# An antibody Fv against a Schistocerca replication protein A subunit

The surface this Fv covers centres on an exposed target loop, S25 to V30, with K23 just before it. Beside it lie a lysine-rich stretch from K94 to R101 and a small patch around D108 and Y109. The target is a replication protein A 70 kDa DNA-binding subunit-like protein from Schistocerca, possibly a single domain of it. All structures and binding effects here are computed, and none is measured.

Target sequence: MSTFPAAEYTPPQPKLKICPVAKLSPYREVWVIKARVENKTIQLISNQKGEWRLFSVKLVDESGEIKATAFNQVCDKFYGLITEGREYFISQCKLKPENKRYSEVNHDYQMTFTNQTIVIPVTSPGETFT

Starting Fv: VH: QVQLKQSDAELVKPGASVKISCKASGYTFTYYGMHWVKQKPEQGLDWIGYIDPDDGYTKYNEKFKDKVTLTADKSSSTASMHLNSLTSEDSAVYFCKRDRRSPDYWGQGTTLTVSS VL: DILMTQSHKFMSTSVGDRVSITCKASQDINNFLAWYQQKPGRSPKVLIYSASDRHTGVPDRFTGSGSGTDFTLTISNVQSEDLTDYFCQQTLEPPDTFGVGTKLELK

Backbone model:
Amino acid sequence: MSTFPAAEYTPPQPKLKICPVAKLSPYREVWVIKARVENKTIQLISNQKGEWRLFSVKLVDESGEIKATAFNQVCDKFYGLITEGREYFISQCKLKPENKRYSEVNHDYQMTFTNQTIVIPVTSPGETFT
Amino acid sequence: QVQLKQSDAELVKPGASVKISCKASGYTFTYYGMHWVKQKPEQGLDWIGYIDPDDGYTKYNEKFKDKVTLTADKSSSTASMHLNSLTSEDSAVYFCKRDRRSPDYWGQGTTLTVSS
Amino acid sequence: DILMTQSHKFMSTSVGDRVSITCKASQDINNFLAWYQQKPGRSPKVLIYSASDRHTGVPDRFTGSGSGTDFTLTISNVQSEDLTDYFCQQTLEPPDTFGVGTKLELK
């Protein structure tokens, strides 16, 4: 009888542990969060600088919460992929300081979705990324 | 109360290596990143880098990536900065600083003198 | 990297005066600027974050203002303990960058 073909190379799994939302920082470039989406809103904004479209969400885990916003083309890309009340693995957002005067979230930073942002639905209760 | 206690001043010779430590207390060490900052007289502050003590992830200022190695020991709640191949340009006060801008916690500083 | 410029290395004043220390960013940093006080031999102490928000316990005589690229720390009714060093820092993005500082001296 014939032998099995040689096994294909399987690349190493990502080594990233799930980062608590409270610990997110612009100094950590490589991270993954596991977070529930809350307070999803969308706006069309028109002012002297022009027109743009945005949505914002609050991303929540056991450690805390963070505001995340998507603009224009990035808004169009992710708006339909992200459902309020659902949980996602999220990586590669850009982190910035939060403006505490106008923010309802308790975090020093906020996030912006980018074209590189990865959003993966959590499909199993308790699913991990390690 | 949150406290960052740094190791004592060091006097070292050119070409040597040194380790400066920062022991954290009053909070959960793995919940916050740690920054390191260099201060020379008349030259102000330079950000050296950042470490996440939970998994050892580091980000370095490009200016320092060949000079500095950051480590963290969870069991002793201690972050450490290792400087190699010391020259007189490395003489400075070095601070550890907990990540997050509010509240803002700094170590007391460690003076490093590199002298022949 | 975002450059932070404090154009006056030294400023002379008297107790009871009002003094303004300036800081300019090489690009628009919105309000993401902090002001620090540092006494000789001590670590920096934050006075102001987000350009104008006083840190807890900082006296009312310290006021931050500005946005975009031009920022000011104003000290009214200068006290003798205020005669020390002041730095700005941009907090928008890594790498952290700081002004070289302004030393406030007795006239």
């Amino acid at each position: 009888m014939s032998t099995f073909p040689a096994a294909e190379y399987t690349p190493p799994q990502p080594k990233l542990k799930i980062c608590p939302v409270a610990k997110l920082s612009p100094y950590r470039e490589v991270w993954v969060i596991k977070a529930r989406v809350e307070n999803k809103t969308i706006q069309l904004i028109s002012n002297q600088k022009g027109e743009w479209r945005l949505f914002s969400v609050k991303l929540v885990d056991e450690s805390g919460e963070i505001k995340a916003t998507a603009f224009n083309q990035v808004c169009d890309k992710f708006y339909g992929l992200i459902t309020e009340g659902r949980e996602y693995f999220i990586s590669q957002c850009k982190l910035k300081p939060e403006n505490k005067r106008y923010s309802e979230v308790n975090h020093d930073y906020q996030m912006t979705f980018t074209n590189q942002t990865i959003v993966i639905p959590v499909t199993s209760p308790g699913e991990t990324f390690t | 109360q949150v406290q960052l206690k740094q190791s004592d001043a060091e006097l070292v010779k050119p070409g040597a290596s040194v380790k400066i430590s920062c022991k954290a207390s009053g909070y959960t060490f793995t919940y916050y990143g740690m920054h390191w900052v260099k201060q020379k007289p008349e030259q102000g502050l330079d950000w050296i880098g950042y470490i996440d003590p939970d998994d050892g992830y580091t980000k370095y200022n490009e200016k320092f990536k060949d000079k500095v190695t950051l480590t963290a020991d969870k069991s002793s709640s201690t972050a450490s900065m290792h400087l190699n191949s010391l020259t007189s340009e490395d003489s400075a006060v070095y601070f550890c600083k907990r990540d997050r801008r509010s509240p803002d916690y700094w170590g007391q500083g460690t003076t490093l003198t590199v002298s022949s | 990297d975002i450059l932070m410029t404090q154009s006056h290395k030294f400023m002379s004043t008297s107790v009871g005066d009002r003094v303004s220390i300036t800081c300019k960013a090489s690009q628009d940093i919105n309000n993401f600027l902090a002001w620090y006080q540092q006494k000789p031999g001590r670590s920096p102490k934050v006075l102001i974050y987000s350009a104008s928000d006083r840190h807890t316990g900082v006296p009312d005589r310290f006021t931050g203002s500005g946005s975009g690229t031009d920022f000011t720390l104003t000290i009214s009714n200068v006290q003798s303990e205020d005669l020390t060093d002041y730095f700005c820092q941009q907090t928008l993005e890594p790498p952290d960058t700081f002004g070289v500082g302004t030393k406030l001296e007795l006239k």

Numbering is sequential along each chain, and antibody residues carry the prefix VH or VL. At the outset, target Y27 sits among VH H35, W47, Y50 and K59 and VL P94 and D96, while CDR-H2 aspartates pair with target K23 and R28. Each mutant is compared with the parent, the best design up to that point.

## CDR-H2 and the target's Y27 loop

VH Y57T is predicted to leave binding about where it is. The tyrosine lies against target R28 and hydrogen-bonds to the backbone of target E29. Threonine keeps the first contact and loses the second, and VH D52 stops packing against target K23. Neither loss seems to matter much, and the parent stays.

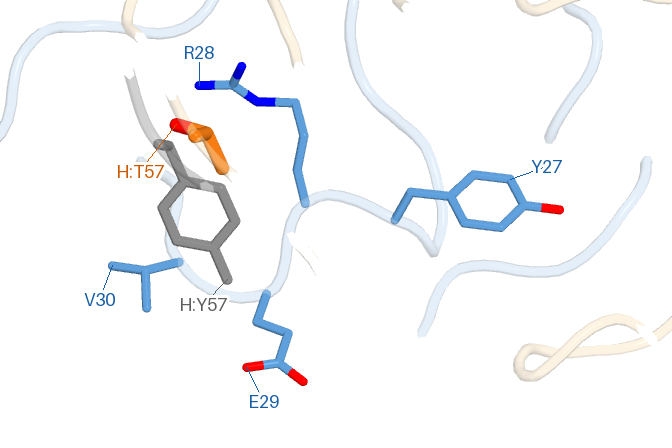
VH Y57T beside target Y27, R28, E29 and V30, with the old side chain gray, the new one orange and target residues blue. Throughout, dashed lines are the polar contacts of just the one model drawn; a bond that most other predictions lack is treated as absent in the text.

With VH Y50W, the parent is outperformed in predicted binding. Tyrosine at this CDR-H2 position packs against target Y27 alone, whereas tryptophan also reaches R28. The broader ring probably covers more of the loop, and an indole makes a good partner for both aromatic and arginine side chains. VH D52 again gives up its packing on target K23. This mutant becomes the parent.

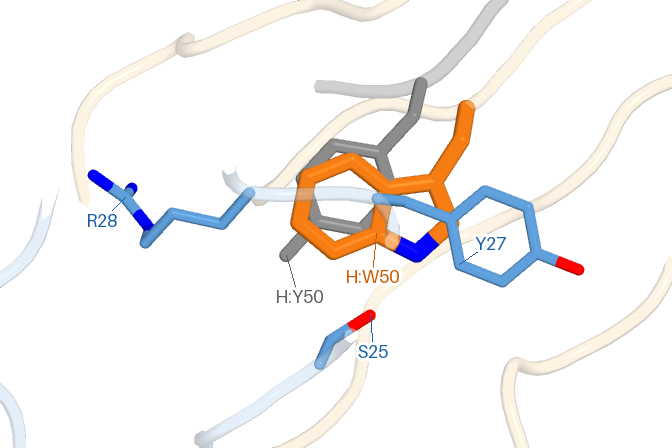
VH Y50W with target S25, Y27 and R28.

Predicted binding by VH K59R surpasses that of the parent. Arginine keeps the lysine's packing against target Y27 and E29 and its salt bridge to E29, and adds a hydrogen bond to the backbone of target P26. Nearby, VH W50 now touches target S25 and VH D54 packs against target K23. The charge is unchanged, so the new hold on the backbone is a plausible source of the gain. R59 is carried forward.

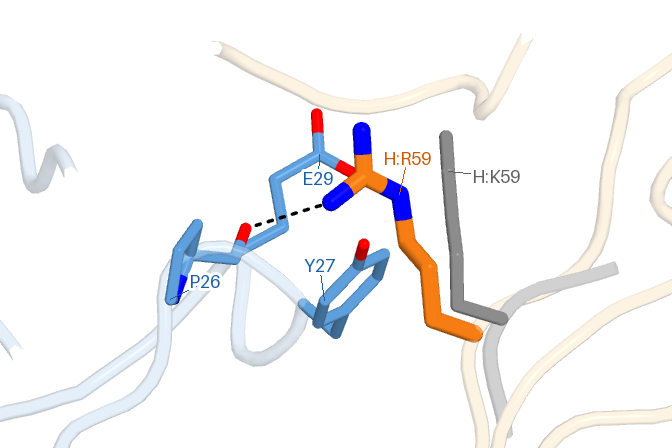
VH K59R with target P26, Y27 and E29.

## CDR-H3 and the light chain

Taken together, VH D99E, VL S52D and VL L92S are predicted to bind the target more strongly. In CDR-H3, D99 only grazes the target, while the longer glutamate hydrogen-bonds to target S25 and Y109 and packs against Y109. In CDR-L2, the serine has no steady partner in this parent, and aspartate forms a salt bridge with target R101. In CDR-L3, a leucine that hardly meets target K96 and P97 gives way to a serine that hydrogen-bonds to K96 through both side chain and backbone.

Target K96 also picks up VL F32 and a salt bridge from VL E93, and the VH R101 backbone bonds to target D108. Packing of VH D54 on target K23 and of VL P94 on target P26 is lost. Each change adds polar contacts, so none can take sole credit. All three enter the parent.

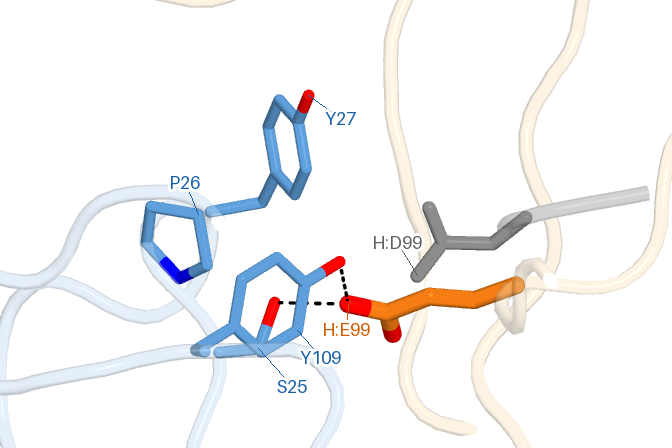
VH D99E with target S25, P26, Y27 and Y109.

With VL D96E, the modelled grip on the target is looser than before. Either acid at this CDR-L3 position hydrogen-bonds to target Y27 and packs against it, so the local contacts do not explain the drop. The salt bridge from VL E93 to target K96 disappears, and the extra methylene may fit awkwardly at this enclosed site. Aspartate stays.

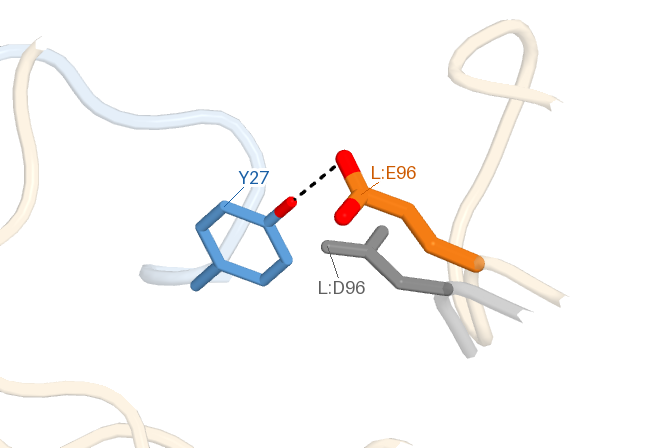
VL D96E with target Y27.

## Around target R28 and E29

VH Y57L makes little difference to predicted binding. Like threonine, leucine rests on target R28 without bonding to the E29 backbone. VL P94 regains target P26, while VH W50 loses target S25 and VL E93 loses its bridge to target K96. That bridge can evidently go without a clear penalty, which makes it a weak explanation for the previous mutant. The parent is unchanged.

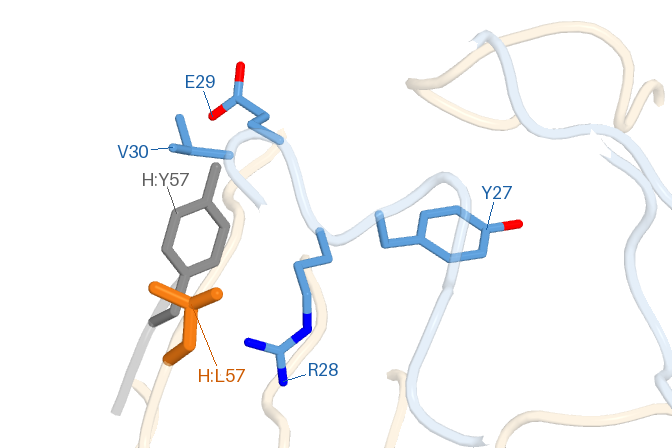
VH Y57L with target Y27, R28, E29 and V30.

When VH D55N, VH Y57D and VL S92R go in together, the parent remains the better predicted binder. Neutral N55 gives up the salt bridge to target R28, and D57 forms one in place of the tyrosine's packing and hydrogen bond. VL R92 loses both of the serine's bonds to target K96 and brings a positive charge close to target K94. The VH W50 contact with target S25 and the VL E93 bridge to K96 also go. Repulsion from the lysine patch is a reasonable suspect, but the three effects cannot be separated, and none of the changes is kept.

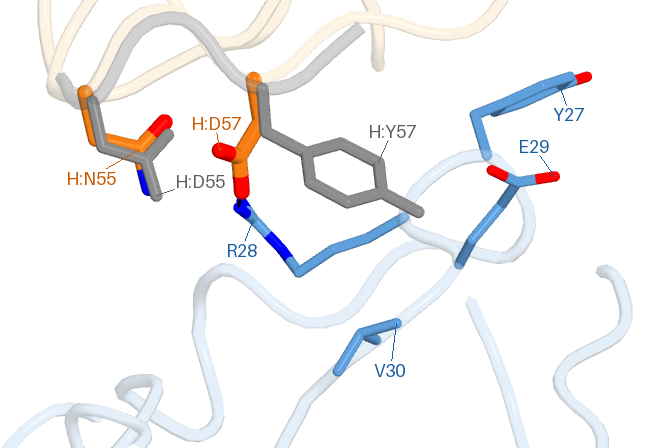
VH Y57D and VH D55N with target Y27, R28, E29 and V30.

Predicted binding by the mutant carrying VH W50Y, R59K and S102K trails the parent's by a wide margin. Y50 packs only against target Y27, giving up S25 and R28. K59 keeps the salt bridge to target E29 but loses its packing there and the bond to the P26 backbone. In CDR-H3, where serine has no steady contact, K102 just brushes target K100. A new salt bridge from VH D54 to target K23 does not compensate. Undoing two earlier gains probably accounts for much of the loss, although the added lysine may contribute. The parent stands.

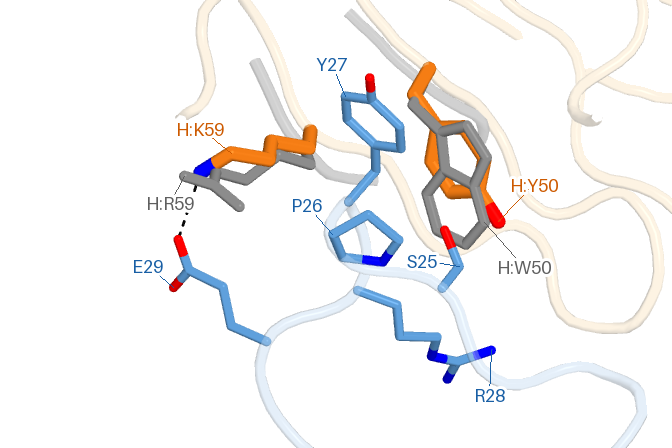
VH R59K and VH W50Y with target S25, P26, Y27, R28 and E29.

## Heavy-chain contacts from target K23 to E29

All told, the mutant with VH T30Y, Y31T and Y57F is expected to bind much as the parent does. In CDR-H1, position 30 bonds to target K23 through its backbone with either side chain, and T31 adds a similar bond where tyrosine made only glancing contact. F57 still lies on target R28 but lacks the hydroxyl to bond to the E29 backbone, again suggesting that this bond is dispensable. The changes are not adopted.

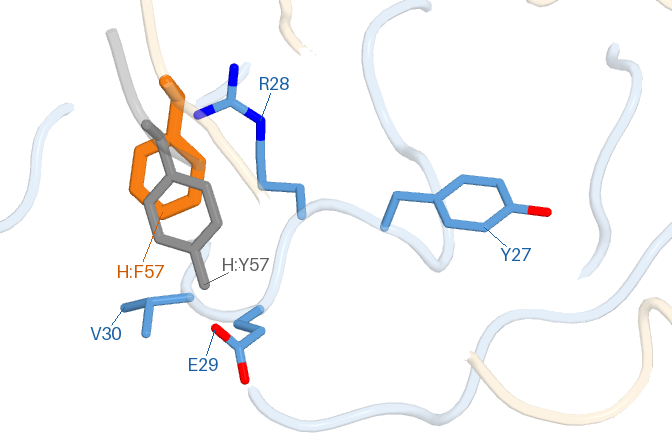
VH Y57F with target Y27, R28, E29 and V30.

With VH R59N, the predicted grip is no tighter or looser than before. Asparagine loses the salt bridge and packing with target E29, still packs against target Y27, and bonds to the backbone of Y27 instead of P26. The charge pair therefore looks optional, at least in this parent, which keeps its arginine.

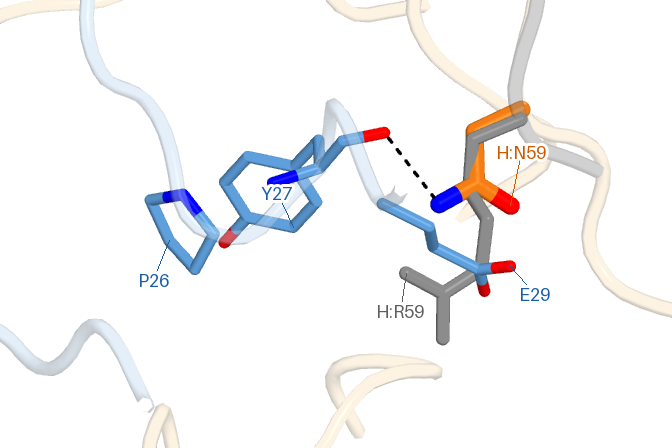
VH R59N with target P26, Y27 and E29.

## CDR-H3 at target D108 and Y109

VH R100Y does not move predicted binding appreciably. Arginine packs against target D108 and forms a salt bridge with it. Tyrosine gives up the bridge, extends the packing to target Y109, and hydrogen-bonds to the backbone of target A22 and L24. It looks like an even trade, and R100 stays.

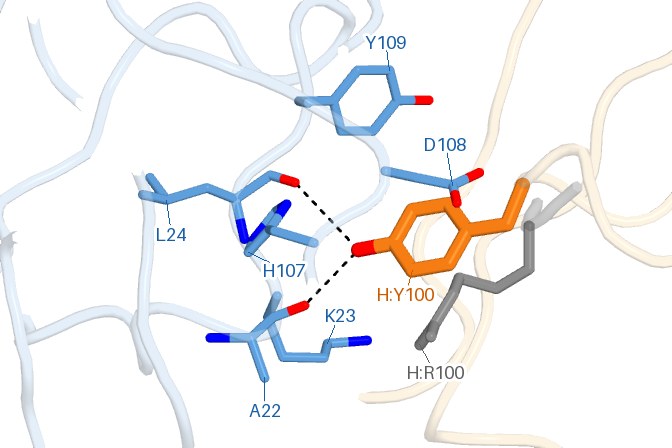
VH R100Y with target A22, K23, L24, H107, D108 and Y109.

VH E99I leaves the parent far ahead as a predicted binder. Isoleucine cannot make the glutamate's hydrogen bonds to target S25 and Y109, loses the packing on Y109, and only skims target D108. The VH R101 backbone bond to D108 and both VL S92 bonds to target K96 vanish too, while VH D54 and VL P94 regain packing on target K23 and P26. I infer that glutamate both satisfies two target hydroxyls and helps seat the neighbouring loops. It is retained.

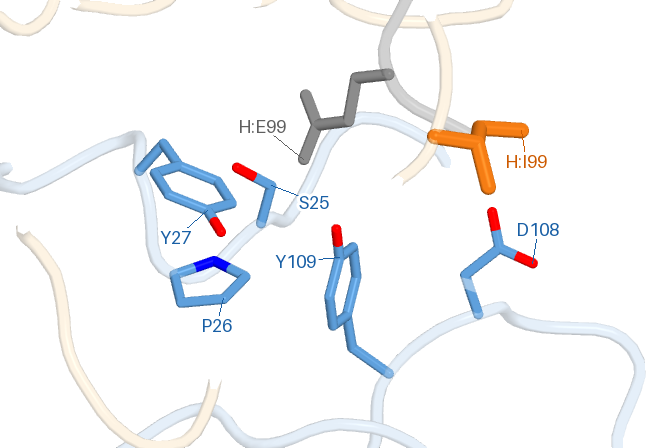
VH E99I with target S25, P26, Y27, D108 and Y109.

## Flanks of the interface

Predicted binding by VH R59S resembles that of the parent. Serine loses the arginine's packing, salt bridge and bond to target P26, leaving a hydrogen bond to the target Y27 backbone. Arginine, asparagine and serine all bond to this loop's backbone and lysine does not, so that may be the useful feature, although lysine was compared in different backgrounds. R59 remains.

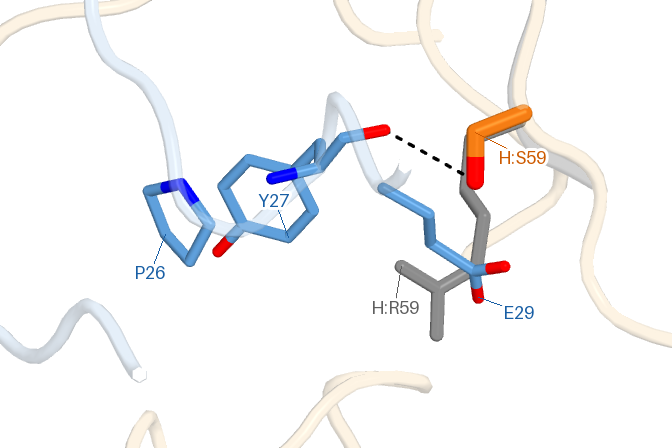
VH R59S with target P26, Y27 and E29.

In combination, VH T30D, Y31Q and R101K are predicted to bind about as well as the parent. D30 keeps the backbone bond to target K23, which Q31, like the tyrosine, scarcely reaches. In CDR-H3, K101 preserves the arginine's bond to the target E98 backbone and its packing on target K100, but loses the bond to target D108. With most contacts intact, the similar result is unsurprising, and the parent is kept.

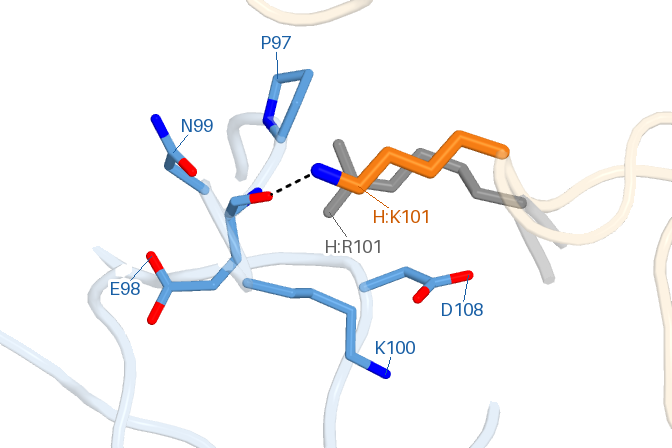
VH R101K with target P97, E98, N99, K100 and D108.

VL T91E leaves the modelled grip essentially unchanged. Both side chains at this CDR-L3 position make only marginal contact with target P97, and the added charge finds no partner among the nearby lysines. Threonine stays.

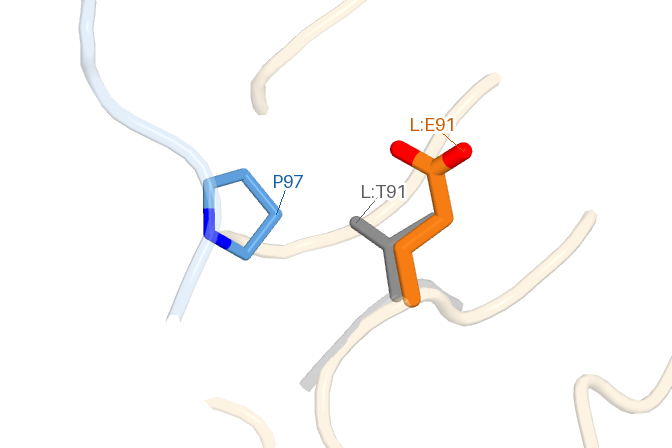
VL T91E with target P97.

## What this target wants

The best design carries VH Y50W, K59R and D99E with VL S52D and L92S. It is predicted to bind far better than the starting Fv, and its interface is modelled with confidence.

Final Fv: VH: QVQLKQSDAELVKPGASVKISCKASGYTFTYYGMHWVKQKPEQGLDWIGWIDPDDGYTRYNEKFKDKVTLTADKSSSTASMHLNSLTSEDSAVYFCKRERRSPDYWGQGTTLTVSS VL: DILMTQSHKFMSTSVGDRVSITCKASQDINNFLAWYQQKPGRSPKVLIYSADDRHTGVPDRFTGSGSGTDFTLTISNVQSEDLTDYFCQQTSEPPDTFGVGTKLELK

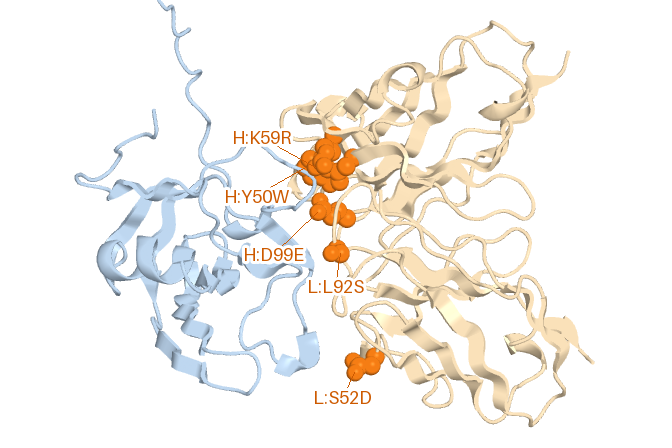
The whole final complex, with the target pale blue, the Fv pale orange and side chains that differ from the start as orange spheres.

The predictions favor close cover of the target's Y27 loop: tryptophan at VH 50, aspartate at VL 96, and a side chain at VH 59 that bonds to the loop backbone, whether arginine, asparagine or serine. At VH 99 they favor glutamate, which reaches the hydroxyls of target S25 and Y109.

The basic flanks appear to suit acidic or small polar partners. VH D52 and D55 meet target R28, VL D52 meets target R101, and VL S92 meets target K96, though none of these is tested alone. There is latitude at VH 57 among the uncharged residues tried, at VH 100 and VL 91, and apparently at VH 30, 31 and 101.

The predictions argue against isoleucine at VH 99, a longer acid at VL 96, and a return to tyrosine and lysine at VH 50 and 59. More tentatively, they discourage adding positive charge near target K94 and K100.